# Antibody Fv variants against a phage protein

Target, a phage protein: MAELKNTITSVESTVKVTSKIKESTNLEGTVDIEKDGMKQTVLTISCNLTQNTVANVQTYPTNPNNMQLFFDNQEAAEAEVEKFRKIAKEKGKGLNCFVF

Starting Fv, with heavy (HC) and light (LC) chains each numbered sequentially: VH: EVQLVESGGGLVQPGGSLRLSCAASGFTFKYGVIHWVRQAPGKGLEWVAVVDTFDGDTNYADSVKGRFTISADTSKNTAYLQMNSLRAEDTAVYYCSRQTPEGGGALAYWGQGTLVTVSS VL: DIQMTQSPSSLSASVGDRVTITCRASQDINNFLAWYQQKPGKAPKLLIYSATTLQSGVPSRFSGSRSGTDFTLTISSLQPEDFATYYCQQYNLYPLTLTFGQGTKVEIK

Predicted complex (target, then binder):
């Protein structure tokens, strides 16, 4: 019996063990209006940031019965949505996720 | 209906300057992403510049860096391309275009173009 | 920079033919690839975005596919209005940049 001590691999086999990590961040917020000591939520804001995607900031009326309160304060309420959008765009850059 | 209308093209001598305008309507301009894309006669499409109207981020093709400036005026719903130190190779039809979520980040909306001719 | 190599540069075809146009990206661009149609004297028209998604209003005979960094536009049955030049385009999300392929002219045989 002849024993070969040399580790001869006549078969070129490679093993690749890989993984994928796909990051996602969900941002949610509200716009609240306080009038006469009463605080009401008028909008819900969301943006789902997924790595290597395009995302959109979406707003929803929280309660259709207080939409007049929103319209009466529209400029200020929209300014709060713009603050949320700025945060979302900044986080999107870290994920290669363009936020509109 | 989204509309983009370019203007300001014309004949200019080498070394001259020209300012193009892209008047936009049918979308919230302050959330827009506006590109300029040019096409030399008989040639393919070449990207020129981008402005994100929300945060003012810009980028340029290497061929125009330092000579061209893209900007936006949200009070007028208009993007601009200031072109300085013009060269013969800048002769092209210049399109403005909007990058949108409806197009997955692609250029879904285009103007009709404005011709810039750089010639002695 | 990302380069887009589009082929063929031109082709001749008859109405009813199946037409295939390819683009190769110089690096991984995920699904950030669009296809455009352009007719003489007109602005480009978006056909396909995100490599495979048909833009609203575009006929279903157009389709896109991806294999790694190779992207394909297919017209399943060429129509008279499909004789045009086609461009692929990659779009980076950050930093914002775009790169077009050189174009493919589809002509009547």
């Amino acid at each position: 019996m002849a024993e070969l001590k040399n580790t001869i691999t006549s078969v070129e086999s490679t093993v690749k063990v890989t993984s994928k990590i796909k990051e996602s961040t969900n941002l949610e917020g509200t716009v609240d209006i306080e009038k006469d000591g009463m605080k009401q939520t008028v909008l819900t804001i969301s943006c789902n940031l997924t790595q290597n995607t395009v995302a959109n900031v979406q707003t929803y009326p929280t309660n259709p019965n207080n939409m007049q309160l929103f319209f009466d304060n529209q400029e200020a309420a929209e300014a709060e949505v713009e603050k949320f959008r700025k945060i979302a765009k900044e986080k999107g850059k870290g994920l290669n996720c363009f936020v509109f | 209906e989204v509309q983009l209308v370019e203007s300001g093209g014309g004949l200019v001598q080498p070394g001259g300057s020209l300012r193009l305008s892209c008047a936009a309507s049918g979308f919230t301009f302050k959330y827009g992403v506006i590109h300029w894309v040019r096409q030399a006669p008989g040639k393919g499409l070449e990207w020129v510049a981008v402005v994100d109207t929300f945060d003012g981020d810009t980028n340029y093709a290497d061929s125009v860096k330092g000579r061209f400036t893209i900007s936006a005026d949200t009070s007028k719903n208009t993007a601009y391309l200031q072109m300085n130190s013009l060269r013969a190779e800048d002769t092209a039809v210049y399109y403005c275009s909007r990058q949108t979520p409806e197009g997955g980040g692609a250029l879904a909306y285009w103007g009709q173009g404005t011709l810039v001719t750089v010639s002695s | 920079d990302i380069q887009m190599t589009q082929s063929p540069s031109s082709l001749s075809a008859s109405v009813g033919d199946r037409v295939t146009i390819t683009c190769r990206a110089s690096q991984d661009i995920n699904n950030f690839l669009a296809w455009y149609q352009q007719k003489p004297g007109k602005a480009p028209k978006l056909l396909i975005y995100s490599a495979t998604t048909l833009q609203s209003g575009v006929p279903s005979r157009f389709s896109g596919s991806r294999s790694g960094t190779d992207f394909t536009l297919t017209i399943s049955s060429l129509q008279p209005e499909d004789f045009a030049t086609y461009y692929c385009q990659q779009y980076n999300l950050y930093p914002l940049t775009l790169t077009f392929g050189q174009g493919t002219k589809v002509e009547i045989k």

Every structure and effect described here was predicted, and none rests on a binding measurement.

## 1. CDR-H2

HC F54->L with HC D55->S was predicted to be harmless, and the starting design remained the template. Leucine covered the same helical patch as phenylalanine, target E82, R85, K86 and K89, suggesting that a ring was not essential there. Serine gave up only the aspartate's faint contact with target K89 and K93.

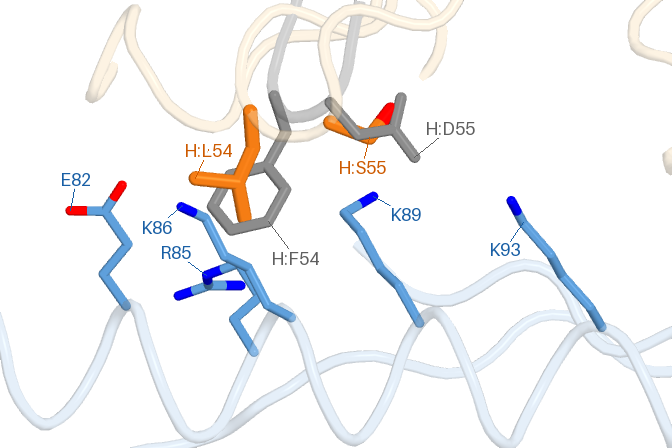
HC F54->L and D55->S near target E82, R85, K86, K89 and K93, with old side chains gray, new ones orange and target residues blue. The close-ups each come from a single predicted structure, whose polar contacts are dashed; the text follows the consensus of the predictions, so the two can differ.

## 2. CDR-H2, H3 and L3

Combining HC D52->F, HC P101->I and LC L93->K was expected to reduce affinity. The variant had no reliable placement. In the template, HC D52 formed a salt bridge with target K89, which phenylalanine cannot do. HC P101 lay against target N56 and F100, and LC L93 against target T53, V54, N96 and F98.

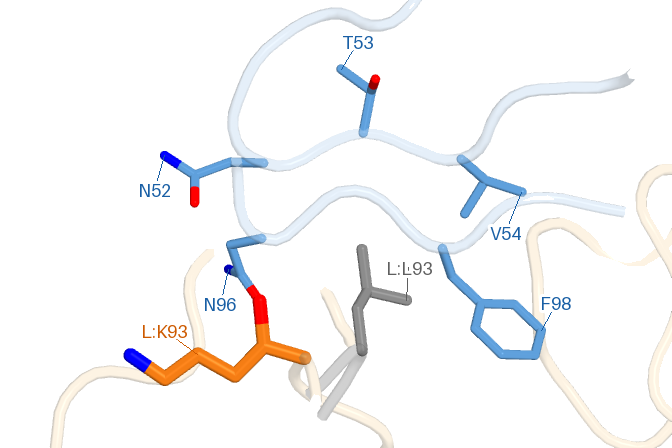
LC L93->K beside target N52, T53, V54, N96 and F98.

## 3. CDR-H3

The calculation was indifferent to HC P101->A with HC L107->I, so neither was kept. The Fv docked differently, with alanine touching target T59 and hydrogen-bonding to it through the backbone, in place of proline's contacts with target N56 and F100. HC 107 made no consistent contact either way.

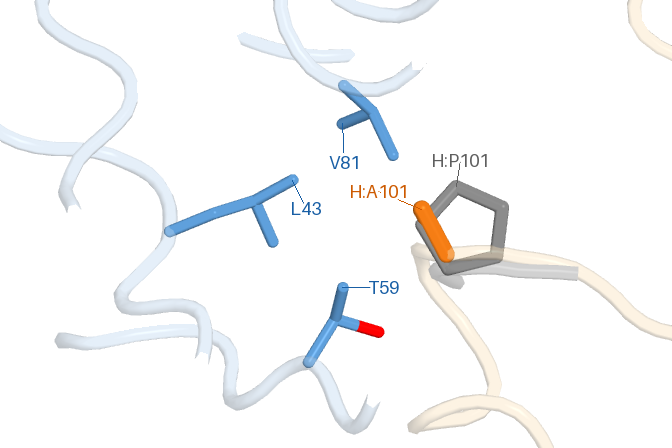
HC P101->A with target L43, T59 and V81, the old binder superposed on the new pose.

## 4. CDR-L1 and L3

LC F32->R with LC Y94->M was less likely to bind, by the model, and its position was uncertain. Both swaps removed interface rings: LC F32 had rested on target N52, while LC Y94 had spanned target K93, N96, C97 and F98, with a backbone hydrogen bond to N96. Either loss could have mattered.

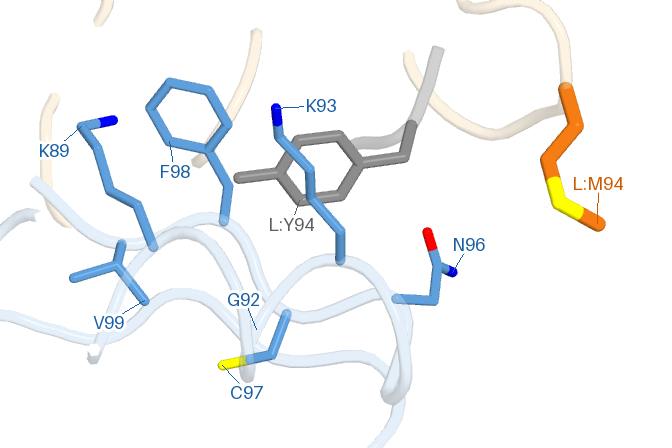
LC Y94->M superposed on the earlier pose, near target K89, G92, K93 and N96 to V99.

## 5. CDR-H3 and L3

HC Q99->M with LC Y94->I was predicted to be harmful. No dependable complex emerged to show whether methionine preserved glutamine's contact with target F100. As in variant 4, the broad tyrosine at LC 94 was gone, making it the likelier cause.

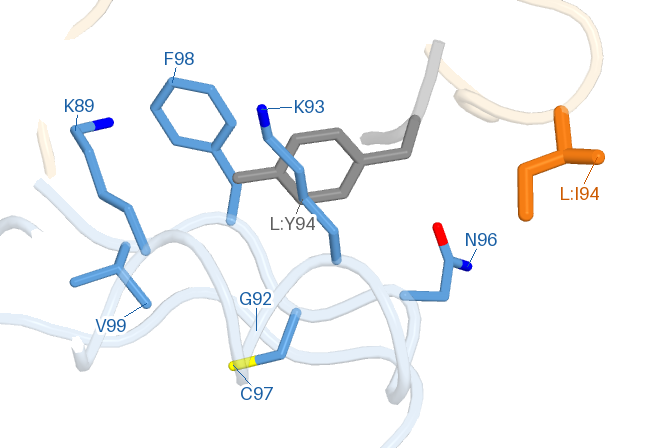
LC Y94->I overlaid on the earlier pose, near target K89, G92, K93 and N96 to V99.

## 6. CDR-H3 and L3

HC G104->V with LC L93->H was disfavored by the calculation, which could not settle on a pose. The glycine had only grazed target V54. Histidine, like lysine in variant 2, put a polar group where leucine had met the hydrophobic target V54 and F98, a plausible but unisolated mismatch.

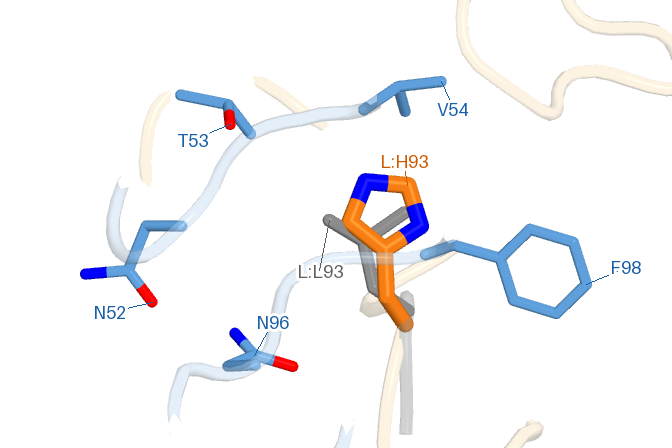
LC L93->H beside target N52, T53, V54, N96 and F98.

## 7. CDR-H1 and H3

HC Y31->F with HC L107->V was predicted to boost binding, and this became the template. The pose shifted: the HC 31 ring stayed on target R85 but left E82, and LC L93 drew away from target N96. HC 107 still had no stable target contact, so the contacts did not explain the gain.

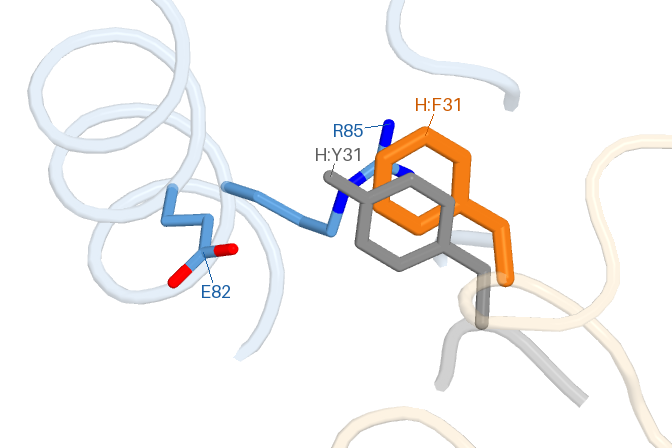
HC Y31->F beside target E82 and R85.

## 8. CDR-H3 and L3

HC P101->L with LC L93->W left expected affinity about level and was not adopted. In a shifted pose, leucine added target V54 to proline's N56 and F100, while tryptophan added target F100 to V54 and F98. LC N30 and N92 gained hydrogen bonds to target N52 and N96, respectively. Larger hydrophobic residues apparently fitted without adding value.

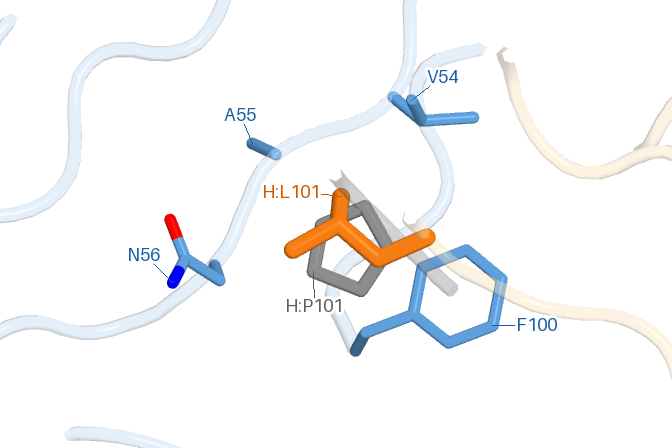
HC P101->L near target V54, A55, N56 and F100.

## 9. CDR-H1, H2 and H3

Together, HC F31->K, D52->F and G104->L were predicted to diminish binding sharply. No trustworthy pose remained. Lysine replaced the ring on the like-charged target R85, phenylalanine removed the acid paired with target K89, and leucine added bulk near target V54. Poorer charge matching may have contributed.

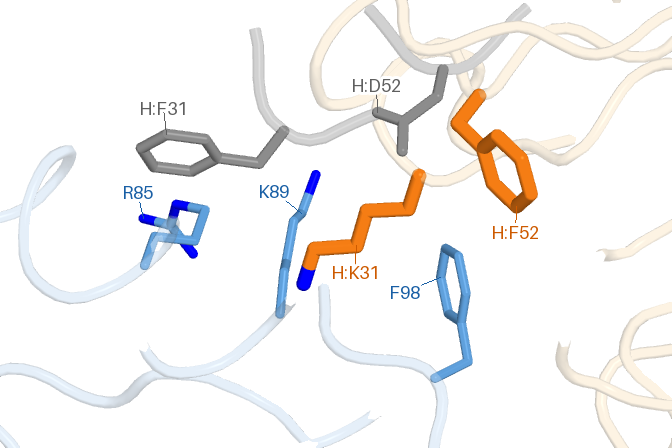
HC D52->F and F31->K near target R85, K89 and F98.

## 10. CDR-H1 and H3

HC F31->Y with HC G104->M was expected to enhance affinity, and both swaps entered the template. The restored tyrosine lay on target R85, as phenylalanine had. Methionine reached target T53, whereas glycine had merely skimmed V54, and a shift in pose brought LC Y94 against target G92. Neither swap could be credited alone.

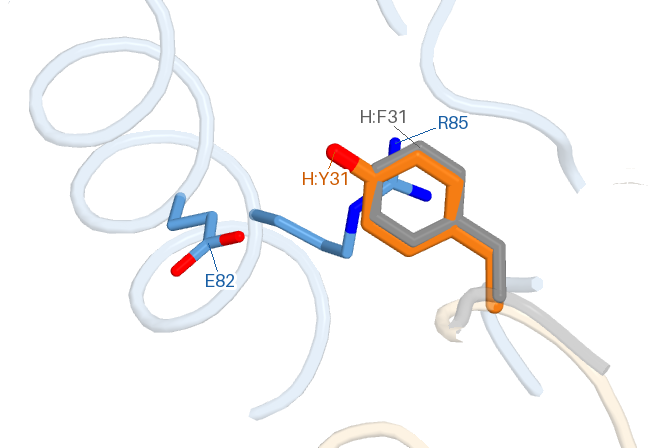
HC F31->Y beside target E82 and R85.

## 11. CDR-H1 and H2

With HC Y31->F, D52->S and F54->M, the Fv was far less likely to bind, by the model. HC 31 still met target R85, but serine lost the salt bridge to target K89, and methionine kept only R85 of the helical patch. HC K30 also lost its salt bridge to target E82. HC D55 paired with target K89 instead, evidently without compensating.

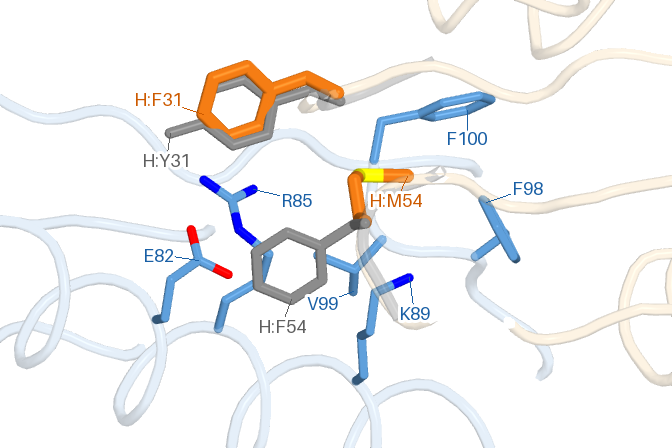
HC F54->M and Y31->F with target E82, R85, K89 and F98 to F100, the old binder superposed on the new pose.

## 12. CDR-H3

The combination of HC Q99->M, M104->G and A108->D was predicted to be helpful and was carried forward as the template. Glutamine had by then only brushed target F100, whereas methionine lay against both F98 and F100. Its flexible, nonpolar chain suits aromatic rings and may explain the gain, though it was not tested alone.

HC 104 gave up target T53, and HC 108 had no lasting contact before or after. The HC K30 salt bridge to target E82 and the HC V33 contact with target F100 were also lost.

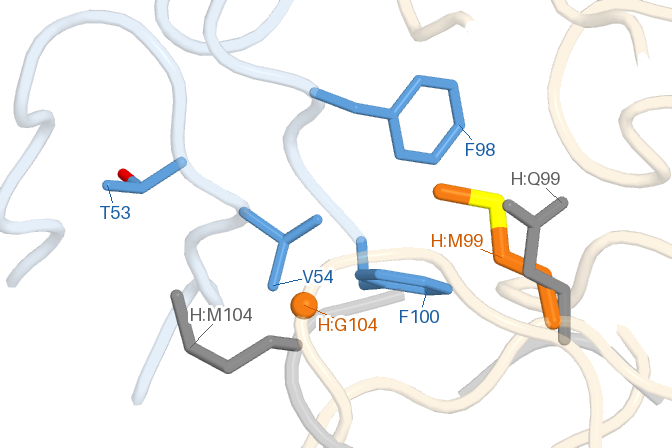
HC Q99->M and M104->G near target T53, V54, F98 and F100.

## 13. CDR-H3 and L3

HC P101->A with LC L98->S was predicted to be harmless, leaving the template unchanged. Alanine retained proline's contact with target F100, and LC 98 engaged the target in neither form. HC V33 regained target F100 and LC N30 met target N52, to no evident benefit.

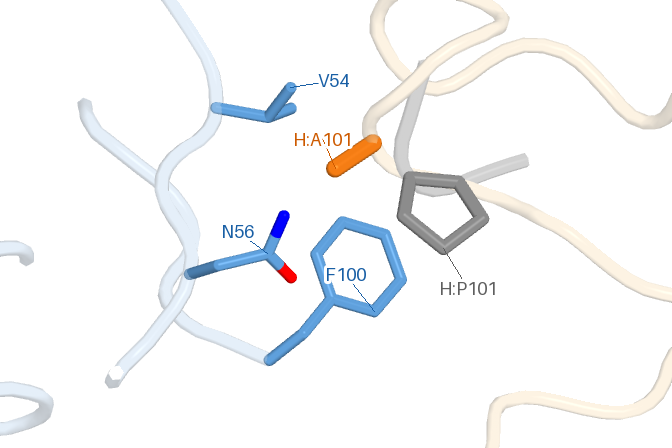
HC P101->A near target V54, N56 and F100.

## 14. CDR-H1 and H3

The calculation disfavored HC Y31->F with HC G104->D. In this template, tyrosine touched target E82 and R85 and hydrogen-bonded to E82; phenylalanine kept only R85. Aspartate gained a hydrogen bond to the target V54 backbone. The hydroxyl may have mattered in this pose, but variant 7 had improved without it, and burying an acid can also be costly.

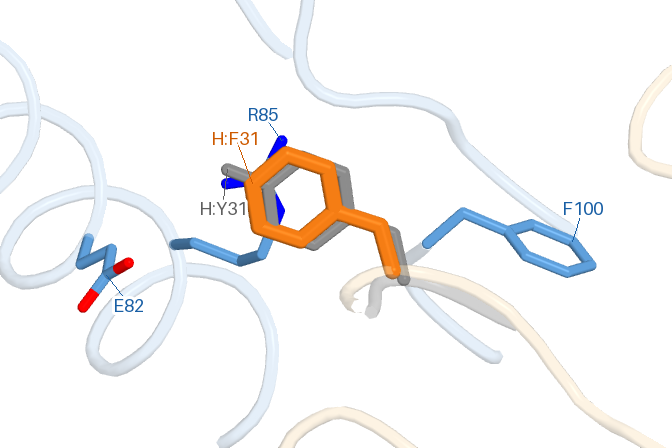
HC Y31->F near target E82, R85 and F100.

## 15. CDR-H3 and L3

HC G105->S with LC Y94->R was expected to reduce affinity greatly. Serine, like glycine, scarcely reached target V54. Arginine kept target K93 and N96 but lost tyrosine's contacts with G92, C97 and F98 and its hydrogen bond to the C97 backbone. LC L93 also traded target F98 for N96. Lost packing and repulsion from target K93 probably outweighed a new backbone hydrogen bond between HC P101 and target N56.

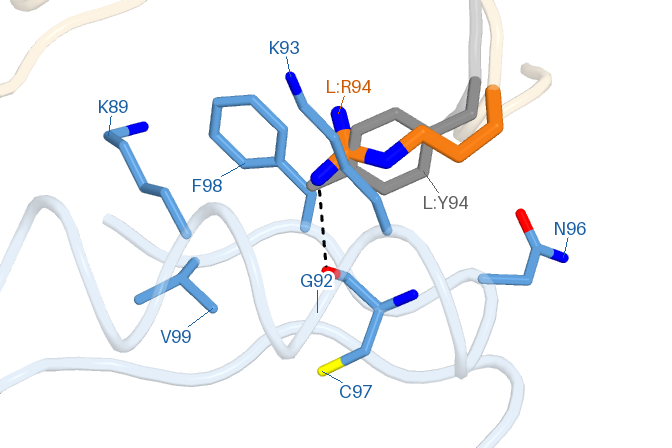
LC Y94->R near target K89, G92, K93 and N96 to V99.

## 16. CDR-H3 and L1

HC G105->I with LC N30->H was predicted to diminish binding. Both swaps nevertheless firmed up marginal contacts: isoleucine pressed against target V54, and histidine touched and hydrogen-bonded to target N52. The contacts did not account for the loss, though this variant and the previous one hinted that the loop needed glycine's flexibility at HC 105.

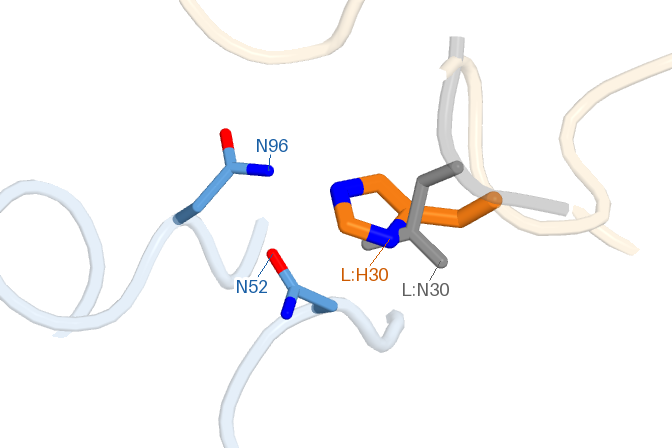
LC N30->H beside target N52 and N96.

## 17. CDR-H3

HC P101->A with HC V107->I was about as likely to bind as the template, by the model, and was not retained. Alanine again held target F100, with the same neighboring gains as in variant 13. HC 107 remained without a regular target partner.

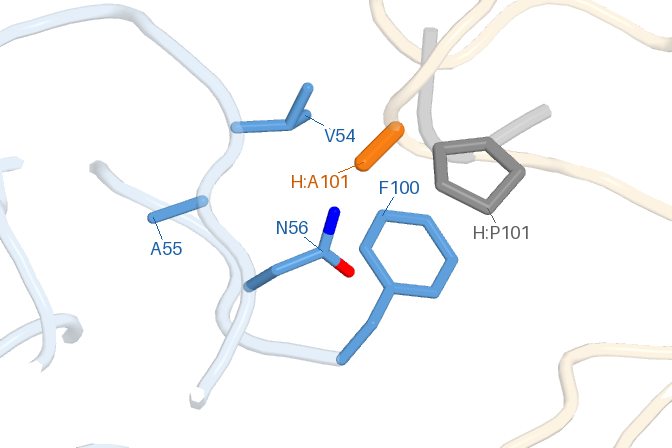
HC P101->A near target V54, A55, N56 and F100.

## 18. CDR-H3 and L3

HC P101->L with LC Y94->W made little difference to expected affinity, and the template stood. Leucine extended from target F100 to V54, A55 and N56. Tryptophan kept target K93 and formed a backbone hydrogen bond to N96, but lost G92, C97 and F98. A large ring may have been an adequate substitute, or leucine's wider reach may have masked a loss.

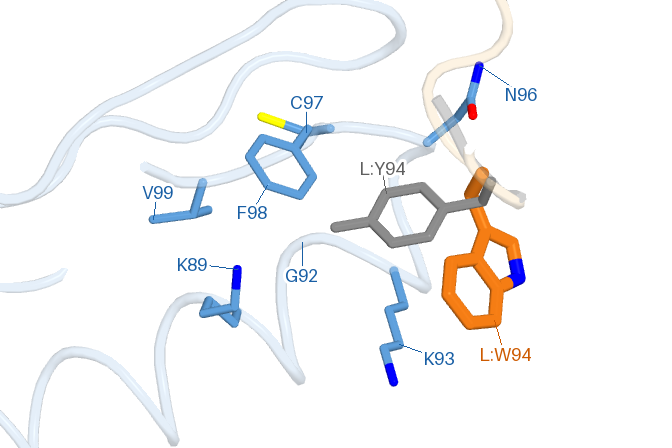
LC Y94->W near target K89, G92, K93 and N96 to V99.

## The resulting design and the target's preferences

Variant 12 was the best overall, differing from the start by HC Q99->M, L107->V and A108->D. It was far more likely to bind, by the model, although its interface was predicted with only moderate confidence.

Final sequence: VH: EVQLVESGGGLVQPGGSLRLSCAASGFTFKYGVIHWVRQAPGKGLEWVAVVDTFDGDTNYADSVKGRFTISADTSKNTAYLQMNSLRAEDTAVYYCSRMTPEGGGAVDYWGQGTLVTVSS VL: DIQMTQSPSSLSASVGDRVTITCRASQDINNFLAWYQQKPGKAPKLLIYSATTLQSGVPSRFSGSRSGTDFTLTISSLQPEDFATYYCQQYNLYPLTLTFGQGTKVEIK

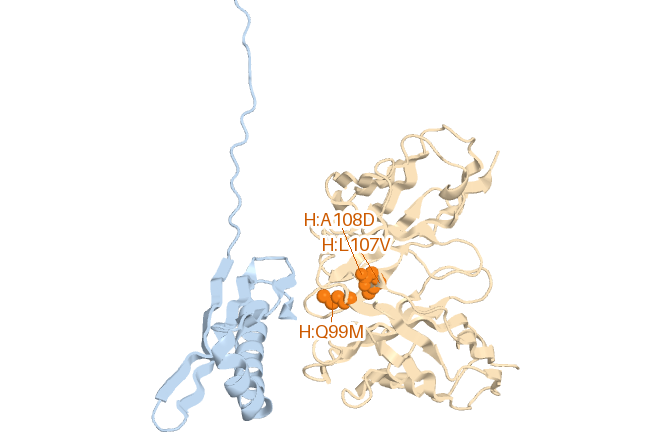
The whole final complex, with the target pale blue, the binder pale orange and side chains that differ from the start as orange spheres.

The predictions favored nonpolar cover over target F98 and F100, supplied by HC V33, M99 and P101 and LC L93 and L96. Alanine or leucine was tolerated at HC 101, and tryptophan at LC 93. They also favored a large aromatic at LC 94, where tyrosine spanned target G92, K93 and N96 to F98. LC F32 covered target N52.

Along the target helix, the calculation favored an acid at HC 52 for K89, a ring at HC 31 for R85, and phenylalanine or leucine at HC 54. In the final pose, tyrosine at HC 31 also hydrogen-bonded to target E82.

Swaps were always combined, so the cautions are inferences. The predictions argued against removing HC D52, placing positive charge at HC 31 or LC 94, putting polar residues at LC 93, and replacing the LC 94 ring or HC G105. At HC 104, only glycine and methionine appeared in favored variants. Extra contacts alone often brought no predicted gain.